# Fitting a nanobody to an acidic loop on an arylsulfatase

A glutamine sits in a loop between two aspartates on an arylsulfatase from Fontibacillus panacisegetis, offering hydrogen bonds in a negatively charged setting. That loop and the strands nearby form the site for our binder, a 116-residue nanobody.

The target, possibly one domain of the enzyme: MKYYPGPEGFHHYVTFNAKLSHRIEADFYRNSIDQEGTIVAHGGKFGGWALYVQNNRLVYHSNNIGEQHYLVVSSEELPVGPVIVRFDYDAKEQTGKLLINNRHVGTGAILKAAAIVEPGVFSIGKSAHTAVSDQYDTPFAFSGVLKEVRLTIPEFVRDLAAEAAIELAAD

The starting nanobody: QVQLQESGGGLVQPGGSLRLSCAASGDIVSKYNLGWYRQSPGKQRELVATINKRGKPAHVYSVKGRFTISRENAKNAWYLQMNSLKPEDTGVYYCHAYLQGRSRSWGQGTQVTVSS

Backbone model:
């Protein structure tokens, strides 16, 4: 599923179970390391998740019902210019992984993935209403150029390993 | 502009405890989100813990339950209490101060070594 920055206060209806394995990808551009903000967020202070840039780090925050909070932070800084970022959740291992330009840059446990997300509170390029994380104040609008956000949910996805192998064989 | 200085590092055995302190040269603590980062050899700095301007802490999972961040606004200082230390906690620890949309400051670092 592909998403783009939209008008302020517009919410995409998004349904998925964050306890399942999933992937979040985003393409954006910055001309300064000081450009930061929310890439994509779902839910708010009472439960949800957010992928954002802060202090020149990529961050994923999982908030289970306002009680359990899990932070996965990149061990490397983001480059200026065009960049592709990714978050992978492995439900079997209960771990989240961060990648910057296909380089693995962070791993963290997410033992209580966000299962309850407020319907209709899904934001691209900002955090609408309340913040998922205590570490920023809303809207925390992304001050670079956000091009695209992609959400892959395994229940609706073909075998990605088989598709990747087909693509490599074609080359 | 703002100068930060860590103290309290050292050599400790596995299972031991240390308390890191950060002192700031300006009146920043009450307005800022405060934090601790660490850097292991051959790696970049990584977040350990933060405490926001409203006093709400957050810890990365690998230290949750063992480390506790705190702030003392009256002394313009914040702390990291490190208990049940492990060899993988070895590194240089940096204090950090952040004002969203404005500024960030880093300390010079203090060495923590966990070794038997």
């Amino acid at each position: 599923m592909k998403y783009y920055p939209g008008p302020e206060g517009f919410h995409h209806y998004v349904t998925f179970n964050a306890k399942l394995s999933h992937r979040i990808e985003a393409d954006f551009y910055r001309n300064s390391i000081d450009q930061e903000g929310t890439i994509v967020a779902h839910g708010g202070k009472f439960g949800g998740w957010a992928l954002y840039v802060q202090n020149n780090r990529l961050v994923y925050h999982s908030n289970n019902i306002g009680e359990q909070h899990y932070l996965v932070v990149s061990s490397e800084e983001l480059p200026v210019g065009p960049v592709i970022v990714r978050f992978d959740y492995d439900a079997k291992e209960q771990t989240g992984k961060l990648l910057i330009n296909n380089r693995h840059v962070g791993t963290g446990a997410i033992l209580k993935a966000a299962a309850i997300v407020e319907p209709g509170v899904f934001s691209i390029g900002k955090s609408a209403h309340t913040a998922v994380s205590d570490q920023y104040d809303t809207p925390f609008a992304f001050s670079g150029v956000l091009k695209e956000v992609r959400l892959t949910i395994p229940e609706f996805v073909r075998d990605l390993a088989a598709e990747a192998a087909i693509e490599l064989a074609a080359d | 502009q703002v100068q930060l200085q860590e103290s309290g590092g050292g050599l400790v055995q596995p299972g031991g405890s240390l308390r890191l302190s950060c002192a700031a040269s300006g009146d920043i603590v009450s307005k800022y989100n405060l934090g601790w980062y660490r850097q292991s050899p051959g790696k970049q700095r990584e977040l350990v813990a933060t405490i926001n301007k409203r006093g709400k802490p957050a810890h990365v999972y690998s230290v949750k339950g063992r480390f506790t961040i705190s702030r003392e606004n009256a002394k313009n200082a914040w702390y990291l209490q490190m208990n049940s230390l492990k060899p993988e906690d070895t590194g240089v620890y940096y204090c950090h101060a952040y004002l969203q949309g404005r500024s960030r400051s880093w300390g010079q670092g203090t060495q923590v070594t966990v070794s038997s």

Nothing here is measured: the structures are predicted, and every effect comes from comparing those predictions. Each candidate mutates the nanobody and is judged against the running best, initially the starting design. Residues are numbered sequentially along each chain, not by an antibody scheme.

## CDR3 and CDR2 along the acidic loops

We begin with Y98H and Q100Y in CDR3. The nanobody's Y98 hydrogen-bonds to target E36 and rests against Q54 and N55, while its Q100 bonds to the backbone of target D137 and touches F140. The pair is predicted to be harmful, and the model cannot place the nanobody reliably. Histidine may lack tyrosine's reach, or a ring at 100 may be too bulky.

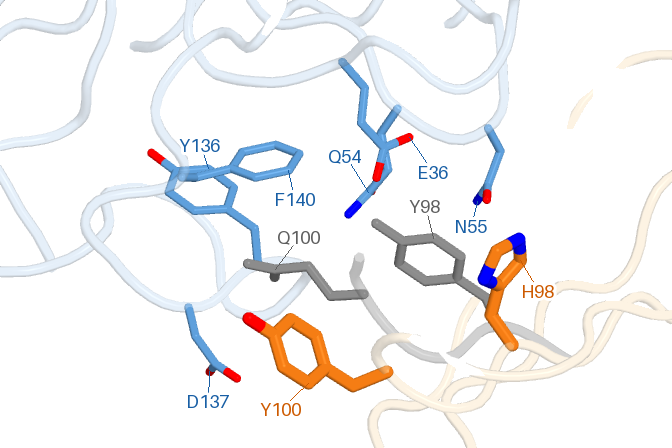
Y98H and Q100Y laid onto the earlier pose near target E36, Q54, D137 and F140, with old side chains gray, new ones orange and target residues blue. Dashes in these pictures mark polar contacts in a single prediction; the text goes by what most predictions agree on, which may be fewer bonds.

In CDR2, T50S and K56F replace a threonine that hydrogen-bonds to target Q135 and a lysine that lies against target D134. The modelled interface deteriorates, with no dependable pose. Serine keeps the hydroxyl but loses a methyl group, and phenylalanine offers an aspartate no polar partner. Either could be responsible.

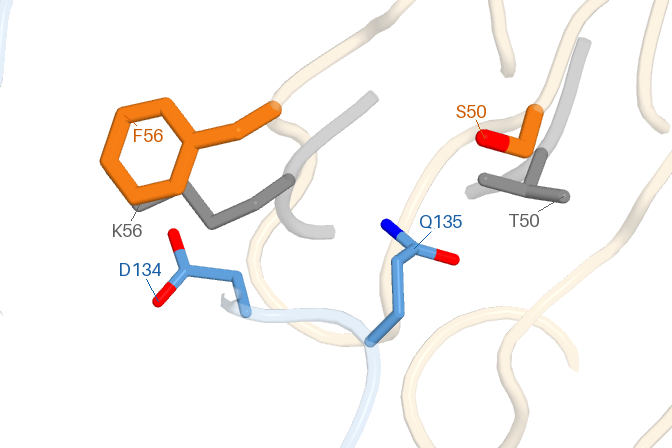
T50S and K56F beside target D134 and Q135.

Q100H alone changes the residue that meets target F140 and the D137 backbone. It is a poorer predicted binder, and its placement is uncertain. Histidine can donate a hydrogen bond, but its ring probably cannot reproduce the geometry of the flexible glutamine.

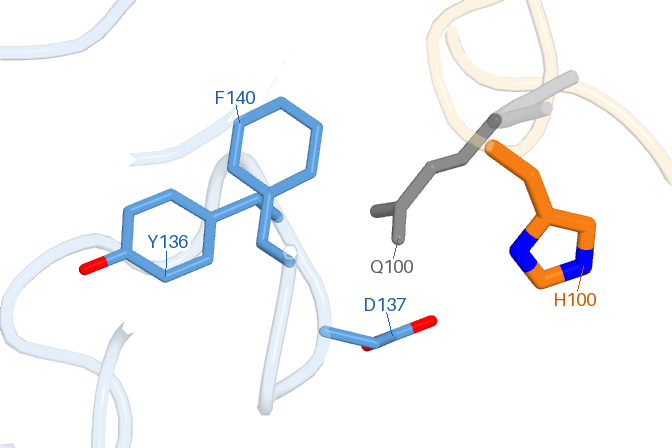
Q100H laid onto the earlier pose by target Y136, D137 and F140.

R104F swaps out a CDR3 arginine that forms salt bridges with target D34 and E36. This is predicted to be harmful, leaving no convincing complex. A neutral ring would likely leave those carboxylates without a partner.

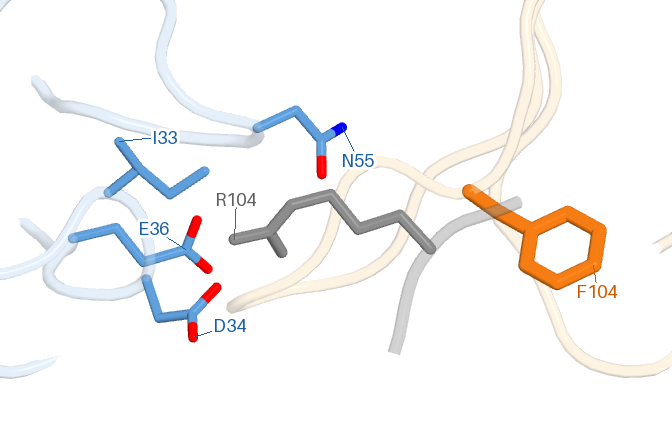
R104F near target I33, D34, E36 and N55.

## CDR2 and the neighbouring strands

K56T comes paired with A58L. The lysine lies against target D134, and the alanine only grazes target Q135. The modelled interface improves, and both mutations enter the running best.

The nanobody's T56 now hydrogen-bonds to D134 as well as touching it, and its L58 reaches target L71 and V73. Leucine plausibly covers a hydrophobic patch that alanine is too short to reach, though the gain cannot be split between the mutations. It comes despite the nanobody's H96 and Y98 losing contact with target N55.

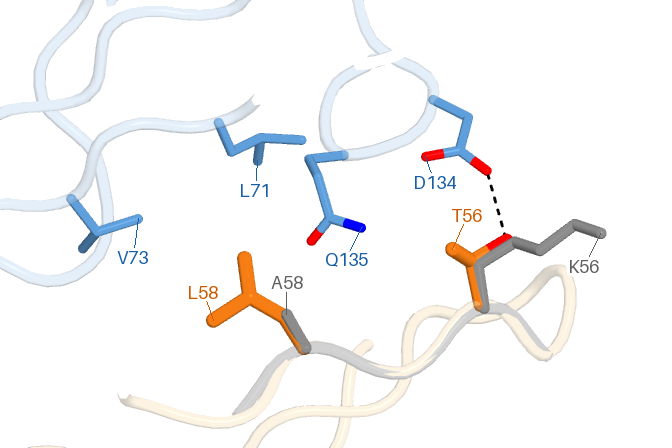
K56T and A58L with target L71, V73, D134 and Q135, the old binder laid onto the new pose.

## Around the target's Q135 and E36

Next come R54N and Q100P. The nanobody's R54 forms a salt bridge with target D137 and bonds to the D134 backbone. Its Q100 bonds to the D137 backbone and nestles against Y136 and F140. The result is a much poorer predicted binder with no settled pose. Asparagine gives up the charge, while proline cannot donate a hydrogen bond and constrains the loop, so both grips on D137 are probably weakened.

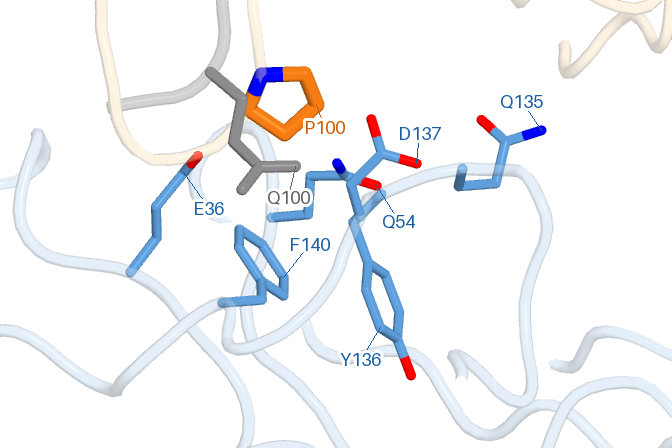
Q100P near target Y136, D137 and F140.

Y98N and R104S shorten both of the nanobody's partners for target E36. Here Y98 also hydrogen-bonds to target Q54, and R104 to target N55 alongside its salt bridge with D34. The modelled interface deteriorates sharply, and the pose becomes unreliable. The shorter side chains presumably cannot span the gap.

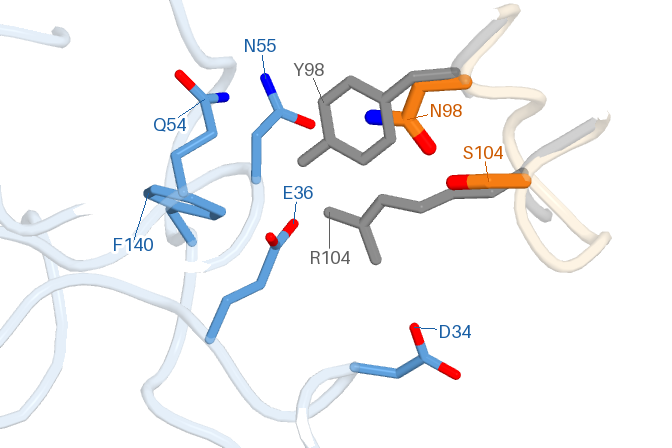
Y98N and R104S laid onto the earlier pose by target D34, E36, Q54 and N55.

N33R alters a CDR1 asparagine that now just brushes target Q135. It is predicted to be very harmful, with no trustworthy placement. So light a contact does not explain the loss, although arginine may simply not fit there.

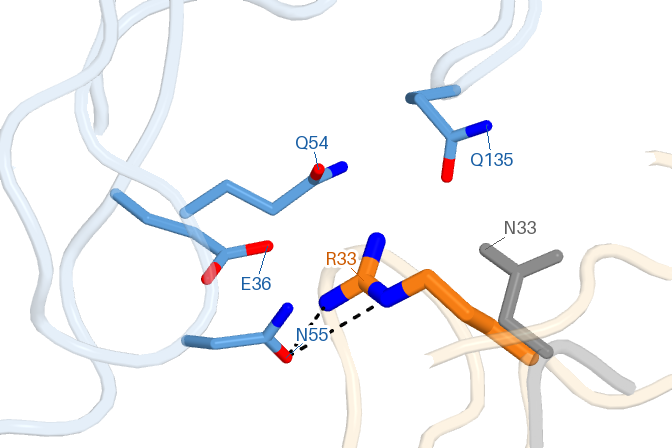
N33R near target E36, Q54, N55 and Q135.

N52H and T56N change a pair of nanobody residues that hydrogen-bond to target D134, with N52 engaging its backbone too. This is a better predicted binder and becomes the running best.

The new H52 keeps the backbone bond and leans against both D134 and Q135, whereas the new N56 only skims them. The nanobody's Y98 also regains its contact with target N55. Broader packing may make up for the lost hydrogen bonds, but neither mutation is tested alone.

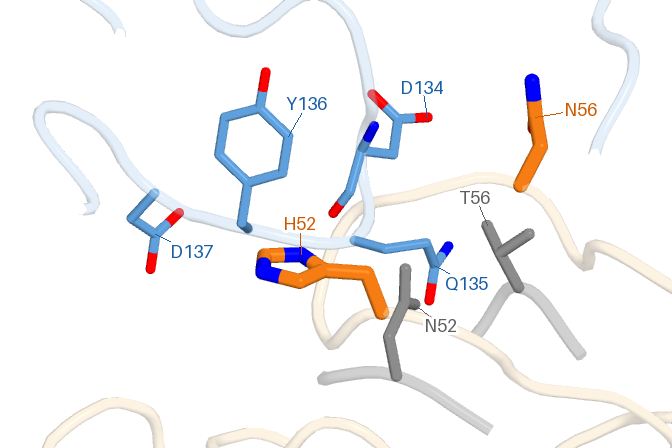
N52H and T56N beside target D134, Q135, Y136 and D137.

## Side-chain shape across the site

H52R and Y98T replace the histidine against target D134 and Q135 and the tyrosine against target E36, Q54 and N55. The modelled interface deteriorates badly, and no clear pose emerges. Arginine's charge looks suited to an acidic loop, but it may be too long, and threonine may be too short.

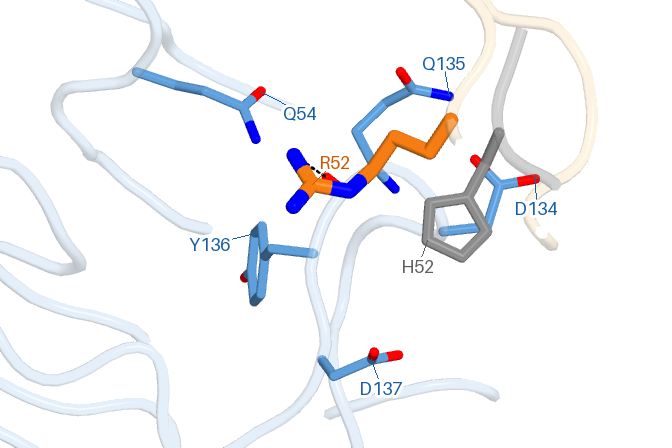
H52R near target D134, Q135, Y136 and D137.

H52L changes the same histidine, with its bond to the target's D134 backbone, while L58V trims a leucine now resting on target H61 and Q135. Together they are predicted to be strongly harmful, leaving the docking in doubt. Leucine's side chain cannot hydrogen-bond, and valine may fall short of the strand surface.

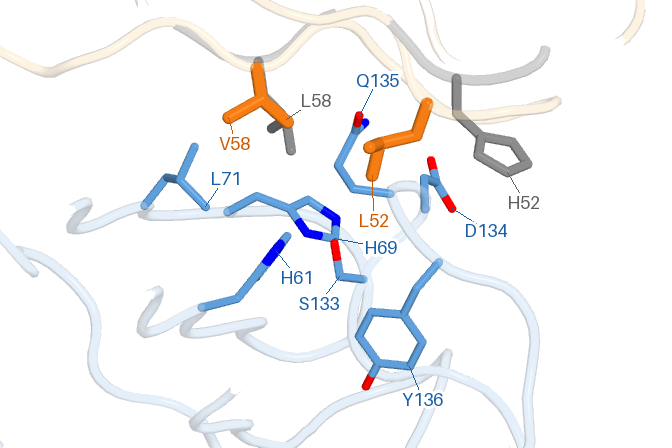
H52L and L58V laid onto the earlier pose by target H61, L71, D134 and Q135.

L58E alters only that leucine on target H61 and Q135. It yields a far poorer predicted binder that the model cannot position with confidence. A carboxylate probably sits badly near the hydrophobic L71 and the acidic loop of the target.

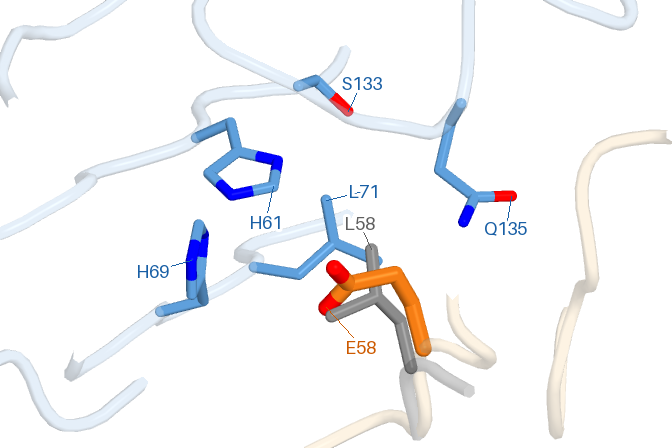
L58E near target H61, H69, L71 and Q135.

With H52Q and Y98E, the nanobody exchanges the rings that meet target D134 and E36, respectively. The modelled interface deteriorates steeply and has no reliable arrangement. Glutamate at 98 would likely repel E36, and glutamine's own effect cannot be separated out.

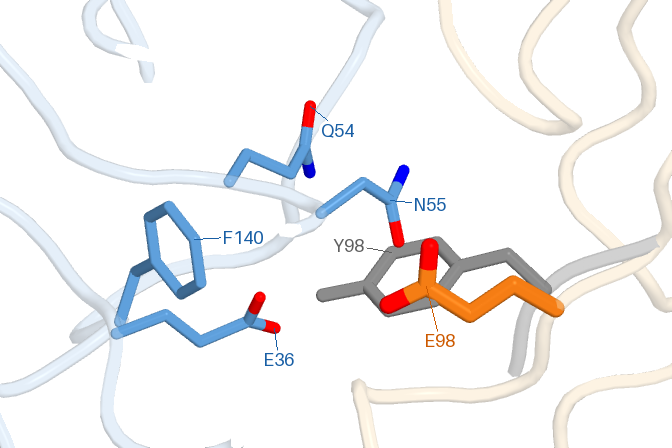
Y98E laid onto the earlier pose by target E36, Q54, N55 and F140.

Y98S tests the tyrosine by itself, with its bond to target E36 and its packing against Q54 and N55. The mutation is predicted to be very harmful, and the pose is again doubtful. Serine also has a hydroxyl, so the ring's reach and surface seem to matter, which fits every other replacement tried here.

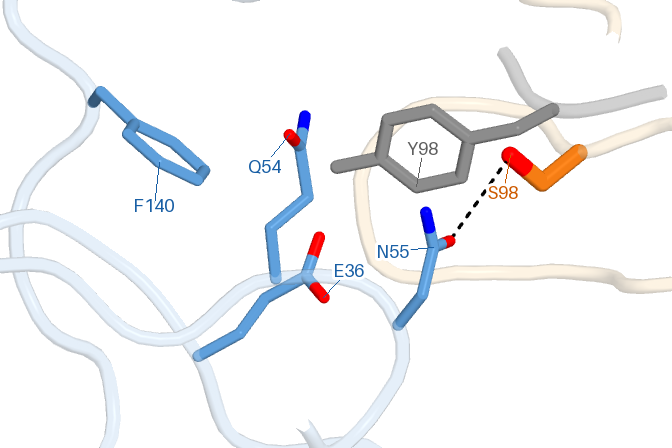
Y98S near target E36, Q54, N55 and F140.

T50S now appears with N56Y. The nanobody's T50 bonds to and presses against target Q135, while its N56 makes only glancing contact with D134 and Q135. This is a much poorer predicted binder without a credible pose. Both candidates containing T50S also put a ring at 56, so the lost methyl and the added bulk remain equally suspect.

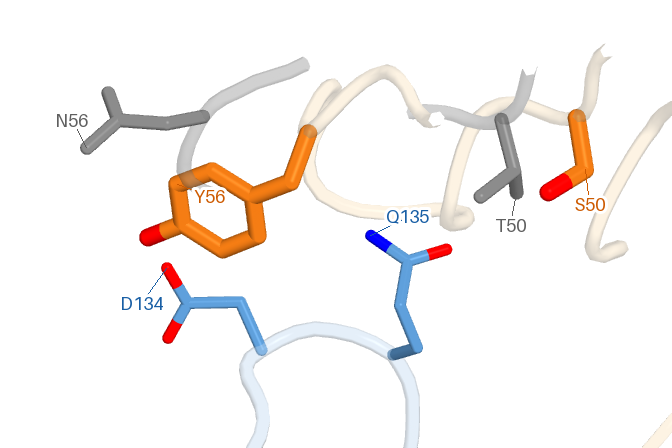
T50S and N56Y beside target D134 and Q135.

R104K keeps the positive charge of an arginine that pairs with target D34 and E36 and hydrogen-bonds to N55. The modelled interface deteriorates severely, with no secure placement. Charge alone seems insufficient: arginine's broad, flat guanidinium group can engage several partners in a way lysine cannot.

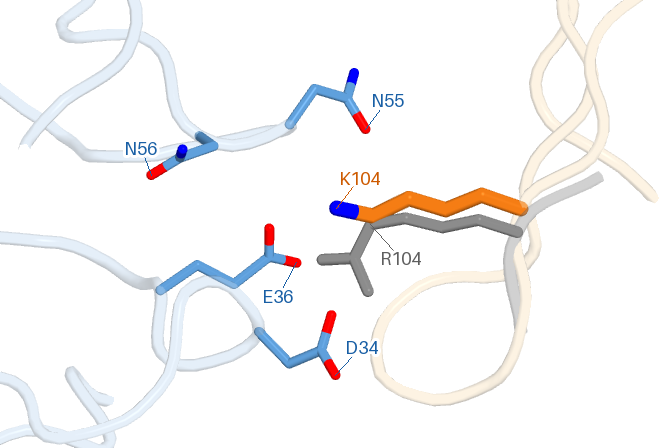
R104K near target D34, E36, N55 and N56.

## CDR2 from D134 to L71

H52S shrinks the histidine that bonds to the target's D134 backbone and leans on D134 and Q135. It is predicted to be very helpful and joins the running best.

The new serine hydrogen-bonds to D134 and sits snugly against it. The nanobody's R54 gains packing and a salt bridge with that aspartate, and its R104 settles against target N55, though its Q44 loses a contact with target E77. A small hydroxyl side chain probably satisfies D134 while making room for R54. As the only mutation, H52S gets the credit.

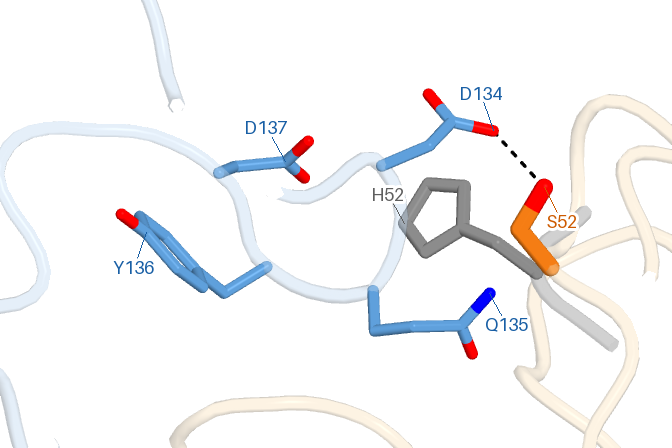
H52S beside target D134, Q135, Y136 and D137.

I51T and L58I replace an isoleucine that scarcely reaches target Q135 and a leucine spread across target H61, H69, L71 and Q135. The outcome is a poorer predicted binder.

The new T51 remains marginal, and I58 keeps L71 and Q135 but loses both histidines. The nanobody's R54 also stops packing against D134, and its N56 loses a backbone bond to Q135. Isoleucine's earlier branch point may fit this surface less well, though I51T could contribute.

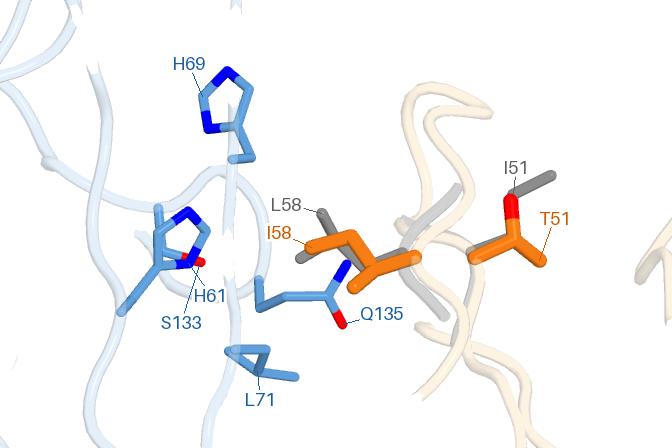
I51T and L58I with target H61, H69, L71 and Q135.

## What this target wants

The best design overall is the H52S candidate, which differs from the start by N52S, K56N and A58L. It is a far better predicted binder than the starting nanobody, and its interface is modelled with confidence.

Its sequence: QVQLQESGGGLVQPGGSLRLSCAASGDIVSKYNLGWYRQSPGKQRELVATISKRGNPLHVYSVKGRFTISRENAKNAWYLQMNSLKPEDTGVYYCHAYLQGRSRSWGQGTQVTVSS

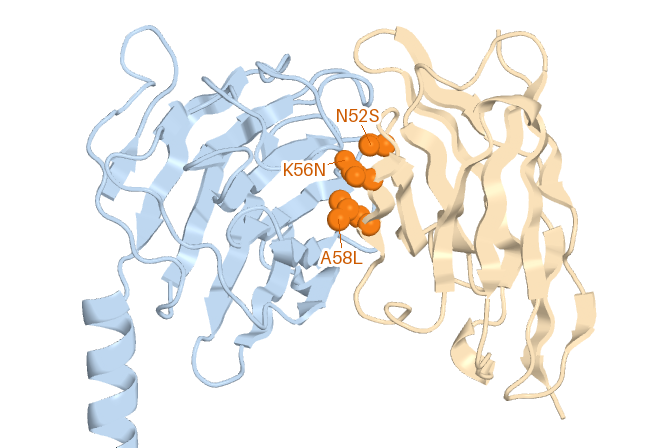
The final complex, with the target pale blue, the nanobody pale orange and side chains that differ from the start as orange spheres.

Along the target's D134 to D137 loop, the predictions favor compact polar residues backed by positive charge. The nanobody's S52 and N56 hydrogen-bond to D134, T50 and N33 engage Q135, and Q100 bonds to the D137 backbone. Its K53 and R54 supply the salt bridges.

On the target's H61, H69 and L71, they favor leucine at nanobody position 58. Around target D34, E36, Q54 and N55, they favor tyrosine at 98 and arginine at 104. Framework residues also touch the target, including the nanobody's L47 on V73, but these positions go untested.

The predictions argue most directly against arginine at nanobody position 33, glutamate at 58, serine at 98, histidine at 100, and phenylalanine or even lysine at 104. Rings at 56 and valine or isoleucine at 58 also look unpromising, though that evidence comes only from paired mutations.